Substitutions in a nanobody against desulfoferrodoxin

The starting design is a 115-residue nanobody that sits against loops and strands of desulfoferrodoxin from Selenomonadaceae, using all three of its CDR loops and part of its framework.

Target sequence: MAKRFFICKESGDIVGLIHDGGGKLSCCGEDLKELKANTTDAAQEKHVPVATYDKAARKVTVVVGSVAHPMTPEHLISWIHLETKKGAQICHLTPEDKPEAVFFLAEGDEPVAVYEYCNLHGLWKAEL

Starting binder: QVQLQESGGGLVQAGGSLRLSCAASGSISELSAMTWYRQAPGKQREWVATMESYRRPRYASSVEGRFTLSRDNAKNTVYLQMNSLKPEDTAVYYCNLADPGGSYWGQGTQVTVSS

This is the structural model for those sequences.
């Protein structure tokens, strides 16, 4: 099943489901808003993450995107999330960072998908 | 179109407080960020604080603990409460609103902190 992320409009809290039991999620008296990947009308070349997997090093390198996304206080990639067959990893970013992440996988694991969140353009994904 | 109006600047002695307001009007995207920048004479504009569209504030290290953002949803206004002001906080403070399509700037409000 694809990874599901949600945001609370009141608090800005972002949650990802570890186990999807089919329940309805709410915060502050309102349903959480599901973040749907690749649905915002924005530049694909700046938002779709680009991932490279070096199997020998068990290393995934992610850049956002094929054209580097801005990293400013008002417009940034806030985090990059790697989904693997055995788990997940997240890299949090600030305006002082490049829109990039490096992940290392445990032996026997394999990368599946990479997600990134832009504070102005929402959630974006690429499959490996 | 989005229009921004800043207010609340003025002259205050070191250790004092001011509250800045940035009121936004017009069509405002759900995914937007309201940011305060400041610029002292002869210096580049520097980031002060950002209120994300979903009420998640972030602060520059130089002001964290002294400045606080808040938002009035009914007025679509972001406030910057500035406490324990220092002469180094003297600057023109600008409000920016960024949305998916671009950004908008206010005209600025002067804050002067005397020693």
């Amino acid at each position: 099943m694809a990874k599901r992320f949600f945001i609370c409009k009141e608090s800005g809290d972002i949650v990802g489901l570890i186990h999807d039991g089919g329940g309805k999620l709410s915060c502050c008296g309102e349903d959480l808003k599901e973040l749907k990947a690749n649905t915002t009308d924005a530049a694909q070349e700046k938002h779709v993450p680009v991932a490279t997997y070096d199997k020998a090093a068990r290393k995934v390198t992610v850049v956002v995107g094929s054209v580097a996304h801005p990293m400013t206080p008002e417009h940034l990639i806030s985090w990059i999330h790697l989904e693997t067959k055995k788990g997940a990893q997240i890299c949090h970013l600030t305006p002082e960072d490049k829109p990039e992440a490096v992940f290392f996988l445990a032996e026997g694991d394999e990368p599946v998908a990479v997600y990134e969140y832009c504070n102005l353009h929402g959630l974006w994904k690429a499959e490996l | 179109q989005v229009q921004l109006q800043e207010s609340g600047g003025g002259l205050v002695q070191a250790g004092g407080s001011l509250r800045l307001s940035c009121a936004a009007s017009g069509s405002i995207s759900e995914l937007s960020a309201m940011t305060w920048y400041r610029q002292a004479p002869g210096k580049q504009r520097e980031w002060v604080a950002t209120m994300e569209s979903y009420r998640r504030p972030r602060y520059a290290s130089s002001v964290e603990g002294r400045f606080t953002l808040s938002r009035d949803n009914a007025k679509n206004t972001v406030y910057l409460q500035m406490n324990s002001l220092k002469p180094e906080d003297t600057a023109v403070y600008y409000c920016n609103l960024a949305d998916p399509g671009g950004s908008y700037w206010g005209q600025g409000t002067q804050v002067t902190v005397s020693s």

Numbering runs sequentially along each chain, without an antibody scheme. In CDR1, Glu30 pairs with target Lys9 and Lys33. In CDR2, Tyr54 lies against target Ile7 and Lys9, while in CDR3, Ala98 meets target Glu74. From the framework, Tyr37 hydrogen-bonds to that glutamate and Trp47 rests on target Pro73.

All structures and outcomes here are predictions, with no measurements behind them. Each step makes one substitution in the baseline, the best design so far.

1. Q: T50N replaces a CDR2 threonine that grazes target Pro73. Is the variant predicted to bind more or less avidly than the baseline? A: Far less avidly. No reliable pose emerges, and so faint an original contact does not explain the loss.

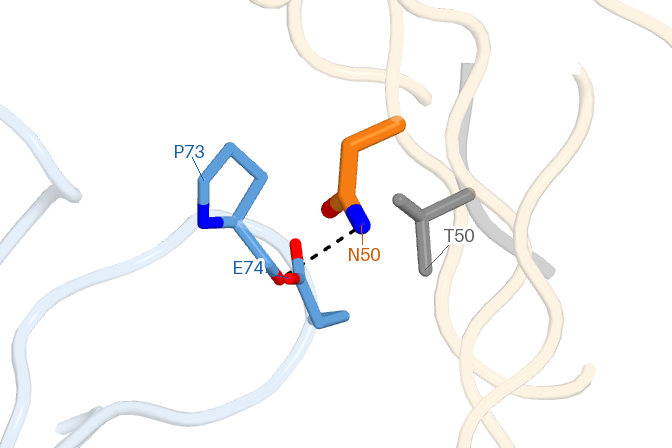
T50N near target Pro73 and Glu74, with the old side chain gray, the new one orange and target residues blue. Dashes in these pictures mark polar contacts in a single prediction; the description keeps to bonds found in a majority of the models.

2. Q: S32I changes a CDR1 serine that brushes target Leu120. Would dropping it mean missing a better predicted binder? A: No, it fares about the same, so the baseline stays. Isoleucine also only brushes Leu120, though binder Ala33 gains contact with target Glu74. The extra bulk seems to find little use.

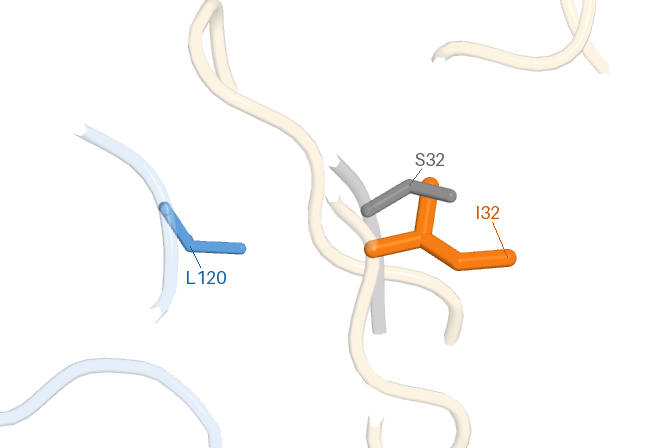
S32I beside target Leu120.

3. Q: A98R replaces the CDR3 alanine resting against target Glu74. Does it leave predicted binding unchanged? A: No, binding falls sharply. The binder cannot be placed with confidence. Arginine might seem a natural partner for glutamate, but there is probably too little room.

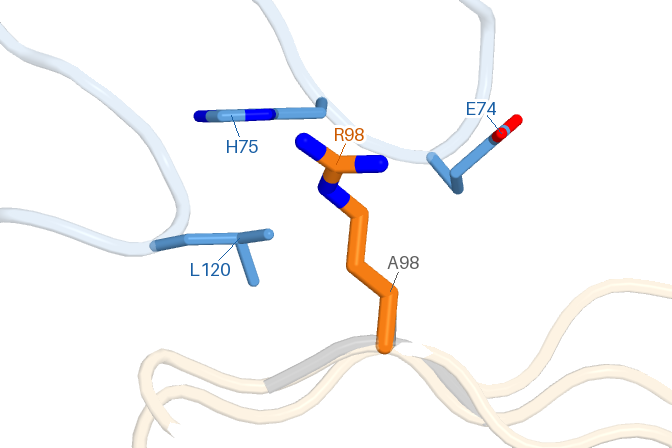
A98R laid onto the earlier pose, with target Glu74, His75 and Leu120.

4. Q: E30Q alters the CDR1 glutamate salt-bridged to target Lys9 and Lys33. Does it compromise predicted binding? A: Yes, severely. No dependable pose remains. Glutamine is similar in size but neutral, which suggests that the charge matters.

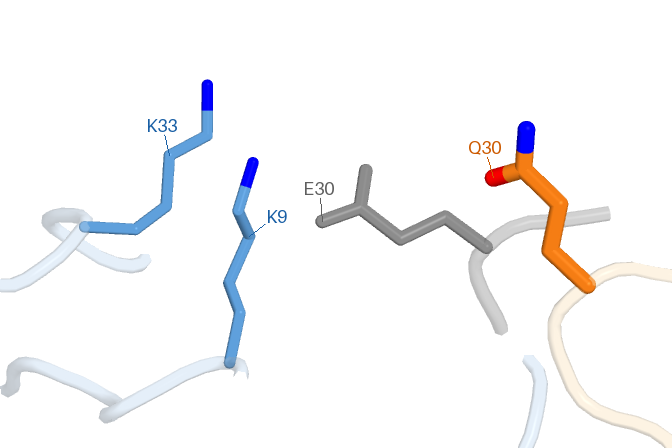
E30Q with target Lys9 and Lys33.

5. Q: E52T swaps a CDR2 glutamate that lies against target Asn119 and hydrogen-bonds to it. Is the variant expected to outperform the baseline? A: No, it underperforms badly. Its placement is uncertain, perhaps because threonine is too short to reach Asn119.

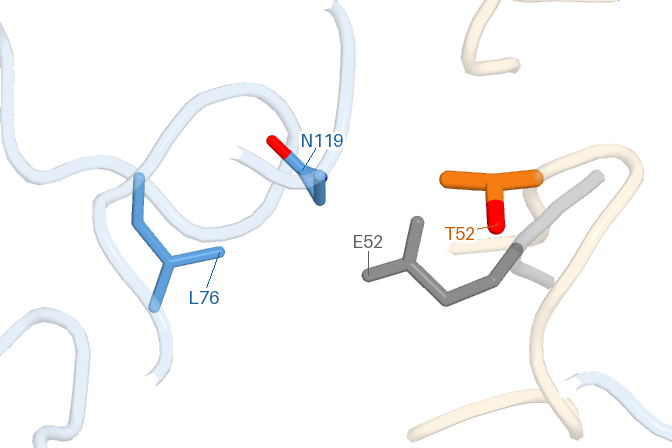
E52T with target Leu76 and Asn119.

6. Q: P100R replaces a CDR3 proline whose backbone hydrogen-bonds to target His121. Is modelled binding tighter or weaker? A: Tighter, and this becomes the baseline. Arg100 hydrogen-bonds to the backbone of target Asp41, and binder Ala33 settles against target Glu74. Longer reach or a freer loop may account for the gain.

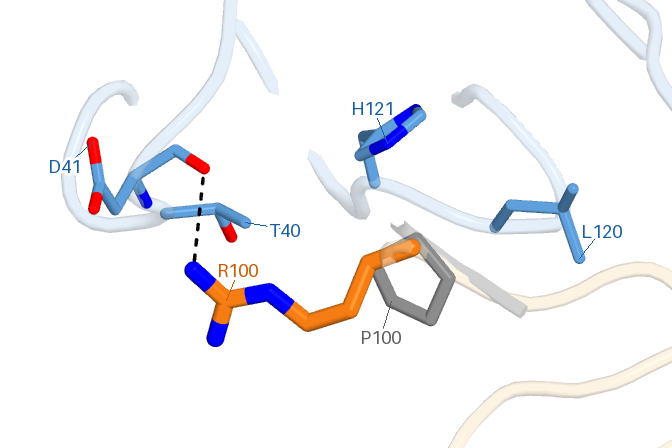
P100R with target Thr40, Asp41, Leu120 and His121.

7. Q: L31M changes a CDR1 leucine lying on target Leu120. Would discarding it cost us a better predicted binder? A: Yes, it binds better and joins the baseline. Met31 keeps Leu120 and also reaches target Tyr117, Asn119 and Gly122. Its flexible, unbranched chain probably follows this surface more closely.

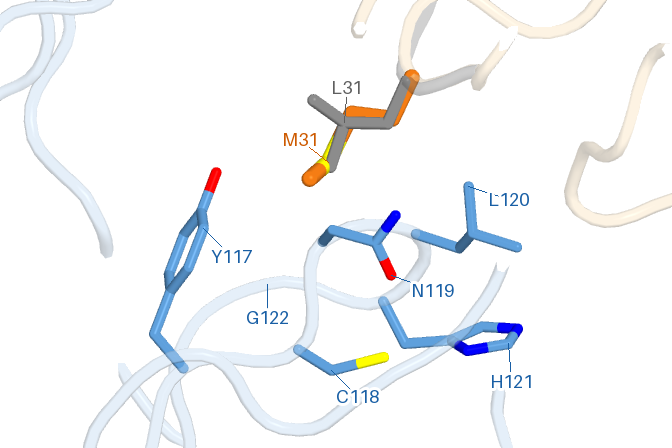
L31M with the target stretch from Tyr117 to Gly122.

8. Q: R55Y replaces a CDR2 arginine that leans on target Glu10 and forms a salt bridge with it. Does computed binding stay the same? A: No, it goes up, and the substitution is carried forward. Tyr55 rests on target Ser11 and makes a backbone-to-backbone hydrogen bond with target Lys9. Binder Arg71 also bonds to the Lys9 backbone and binder Tyr54 meets target Lys33, while binder Glu30 loses its bridge to Lys9. A closer fit apparently outweighs the lost charge pairing.

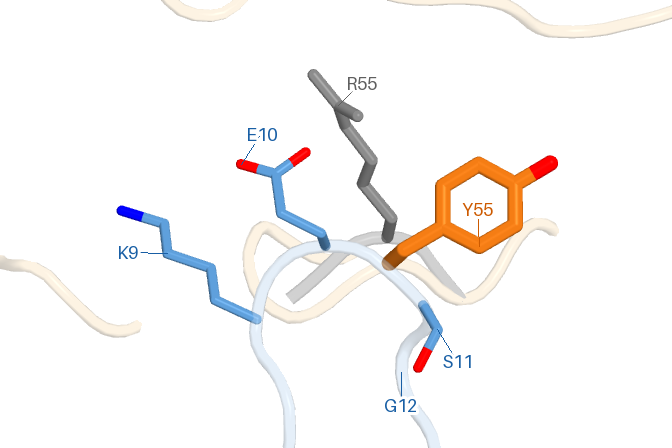
R55Y with target Lys9, Glu10, Ser11 and Gly12.

9. Q: A98D puts aspartate in place of the binder alanine touching target Glu74. Does it harm predicted binding? A: Yes, greatly. The binder adopts a different pose, with Asp98 against target His121 and hydrogen-bonded to it through its own backbone. Added bulk and a like charge beside Glu74 probably disfavor the original arrangement.

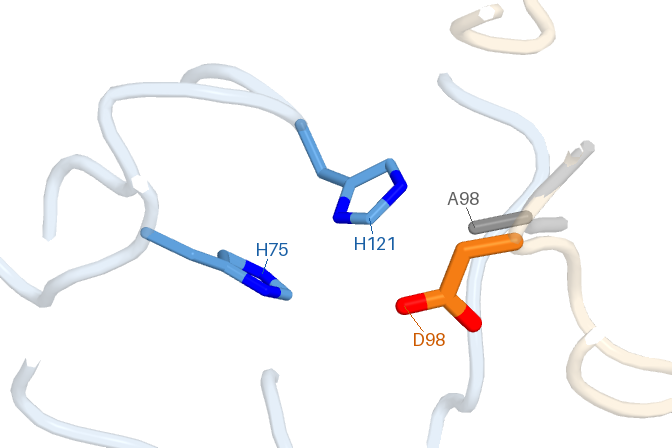
A98D with target His75 and His121, the old binder laid onto the new pose.

10. Q: D99Y changes a CDR3 aspartate that scarcely meets target Leu120. Is the variant predicted to beat the baseline? A: No, it falls far short. No convincing pose is found. The contacts do not explain this, though aspartate may help shape the loop.

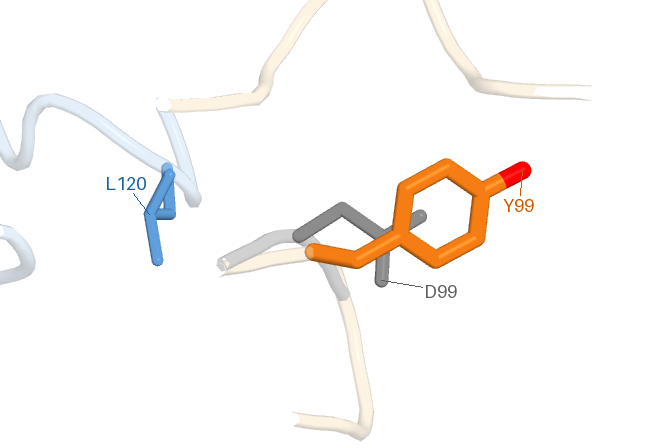
D99Y beside target Leu120.

11. Q: Y54Q replaces the CDR2 tyrosine that covers target Ile7, Lys9 and Lys33 and hydrogen-bonds to Lys33. Should we expect more or less avid binding? A: Much less avid. Gln54 only skims target Lys9 and Glu10. Binder Tyr37 and Tyr55 gain some packing, but Glu30 loses target Lys33, and Met31 loses target Tyr117 and Asn119. The ring seems to steady the neighboring CDR1 contacts too.

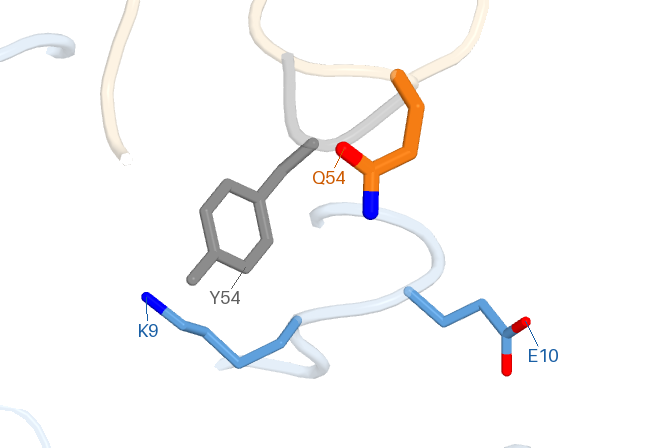
Y54Q with target Lys9 and Glu10, the old binder laid onto the new pose.

12. Q: A98N exchanges the binder alanine against target Glu74 for asparagine. Would leaving it out mean missing a better predicted binder? A: No, binding declines steeply. The model finds no trustworthy pose. Positive, negative and neutral replacements have all lost here, pointing to size as the shared problem.

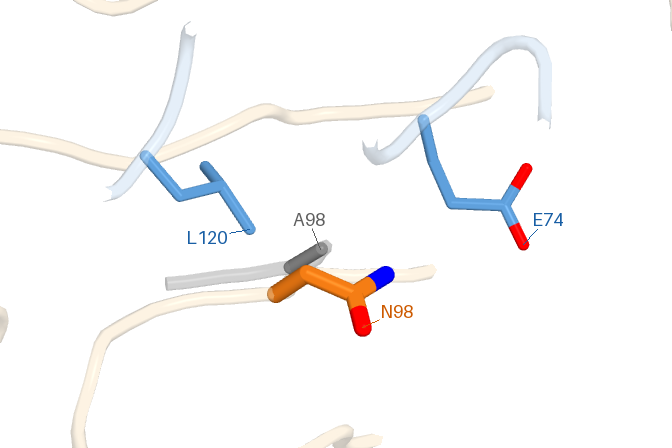
A98N with target Glu74 and Leu120.

13. Q: R100P restores the CDR3 proline, replacing an arginine that in the current baseline only grazes target Thr40, Leu120 and His121. Is modelled binding unchanged? A: No, it drops a long way. The backbone bond to His121 returns, but binder Met31 loses target Tyr117 and Asn119. Position 100 may therefore act indirectly, through how the loops sit.

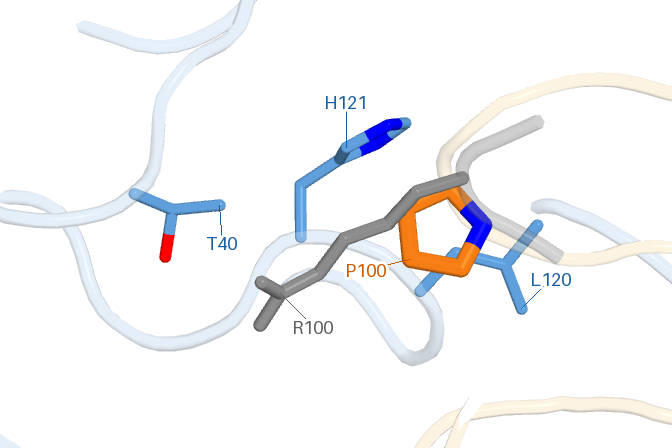
R100P with target Thr40, Leu120 and His121.

14. Q: R58M changes a CDR2 arginine hydrogen-bonded to the backbone of target Pro73. Does it compromise computed binding? A: Yes, heavily. Met58 lies against target Leu76, but its side chain cannot donate a hydrogen bond, and the nonpolar contact appears to be poor compensation.

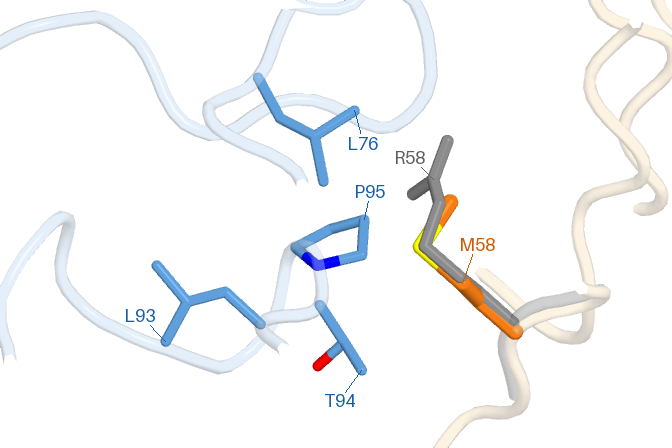
R58M with target Leu76, Leu93, Thr94 and Pro95, the old binder laid onto the new pose.

15. Q: R56A shortens a CDR2 arginine that hydrogen-bonds to target Ser78. Does the variant outperform the baseline in predicted binding? A: No, it does far worse. Ala56 makes only glancing contact with target Ser11 and Gly12, so the missing link to Ser78 is a likely cause.

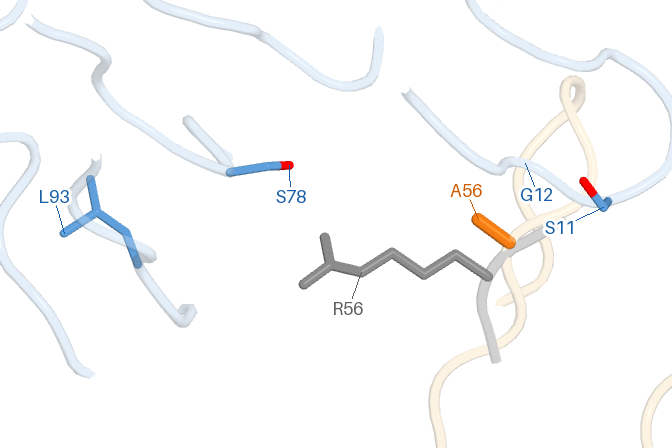
R56A with target Ser11, Gly12, Ser78 and Leu93.

16. Q: Y54E puts glutamate where the binder's tyrosine meets target Ile7, Lys9 and Lys33. Is binding predicted to strengthen or weaken? A: To weaken greatly. Glu54 ends up near target Glu10 and the pose shifts, parting binder Glu30 from target Lys33 and binder Met31 from target Tyr117 and Asn119. Glutamine cost the same contacts, so repulsion probably adds to the loss of the ring.

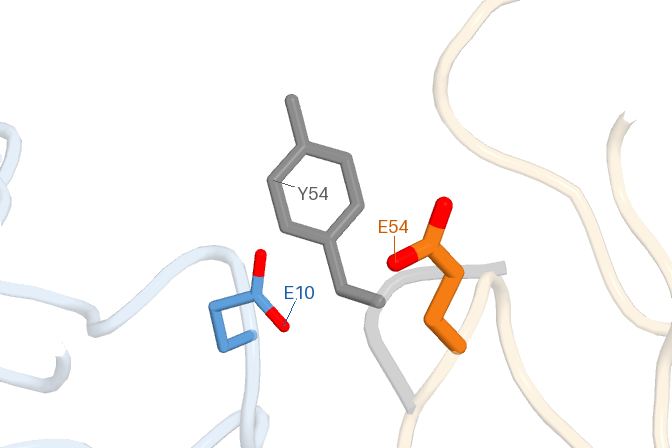
Y54E with target Glu10, the old binder laid onto the new pose.

17. Q: R56W substitutes tryptophan for the binder arginine bonded to target Ser78. Would setting it aside forfeit a better predicted binder? A: No, binding is much poorer. Trp56 finds no consistent partner, binder Tyr54 loses its packing on target Lys33, and binder Tyr55 and Arg71 lose their bonds to target Lys9. As with alanine, arginine's long polar reach seems to be what is missing.

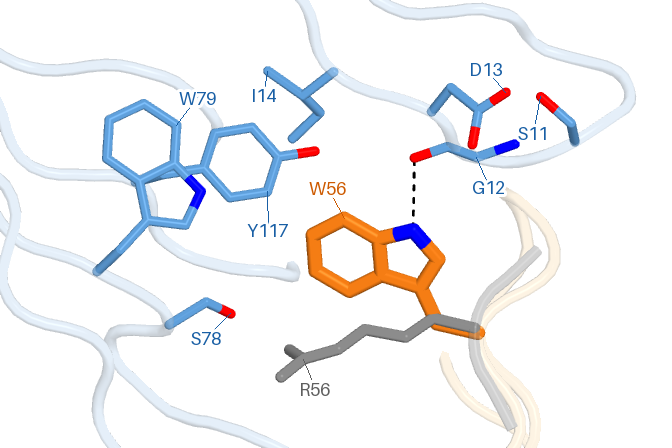
R56W with target residues including Ser11, Gly12, Ser78 and Trp79.

18. Q: R58P places proline where the binder's arginine bonds to the backbone of target Pro73. Does expected binding hold steady? A: No, it plunges. The pose is left unresolved. Like methionine, proline cannot supply that bond, and it may also distort the binder's backbone.

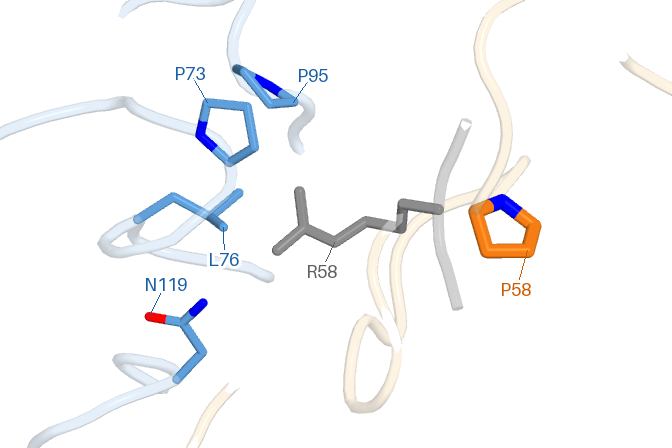
R58P with target Pro73, Leu76, Pro95 and Asn119.

The best design is the one from step 8, carrying P100R, L31M and R55Y. It has a confidently modelled interface and is predicted to bind far better than the start.

Final binder: QVQLQESGGGLVQAGGSLRLSCAASGSISEMSAMTWYRQAPGKQREWVATMESYYRPRYASSVEGRFTLSRDNAKNTVYLQMNSLKPEDTAVYYCNLADRGGSYWGQGTQVTVSS

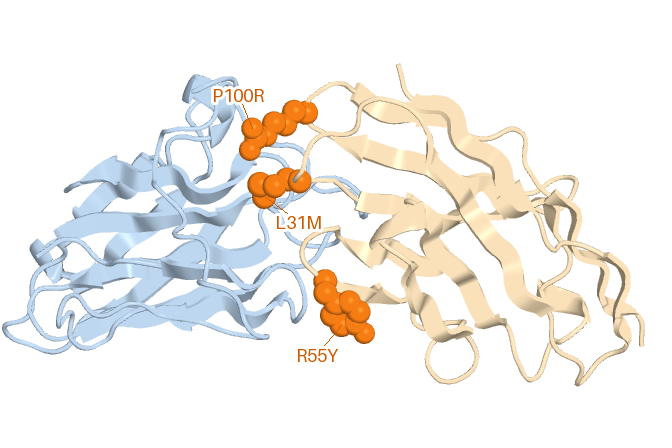
The final complex, target pale blue and binder pale orange, with the side chains changed by L31M, R55Y and P100R as orange spheres.

What, then, does this target want? Around target Ile7, Lys9, Ser11 and Lys33, the predictions favor an acid at binder position 30 and tyrosines at 54 and 55. Along target Tyr117 to Gly122, they favor flexible methionine at 31 and the long glutamate at 52. Binder arginines at 56 and 58 supply hydrogen bonds to target Ser78 and the Pro73 backbone. Target Glu74 appears best met by a small alanine at 98, alongside binder Ala33, Tyr37 and nearby Trp47, which are untested.

The predictions disfavor enlarging binder Ala98, neutralizing Glu30, removing the Tyr54 ring, replacing Arg56 or Arg58, and returning Arg100 to proline. They also favor keeping binder Thr50 and Asp99: a residue that hardly meets the target is not necessarily free to change.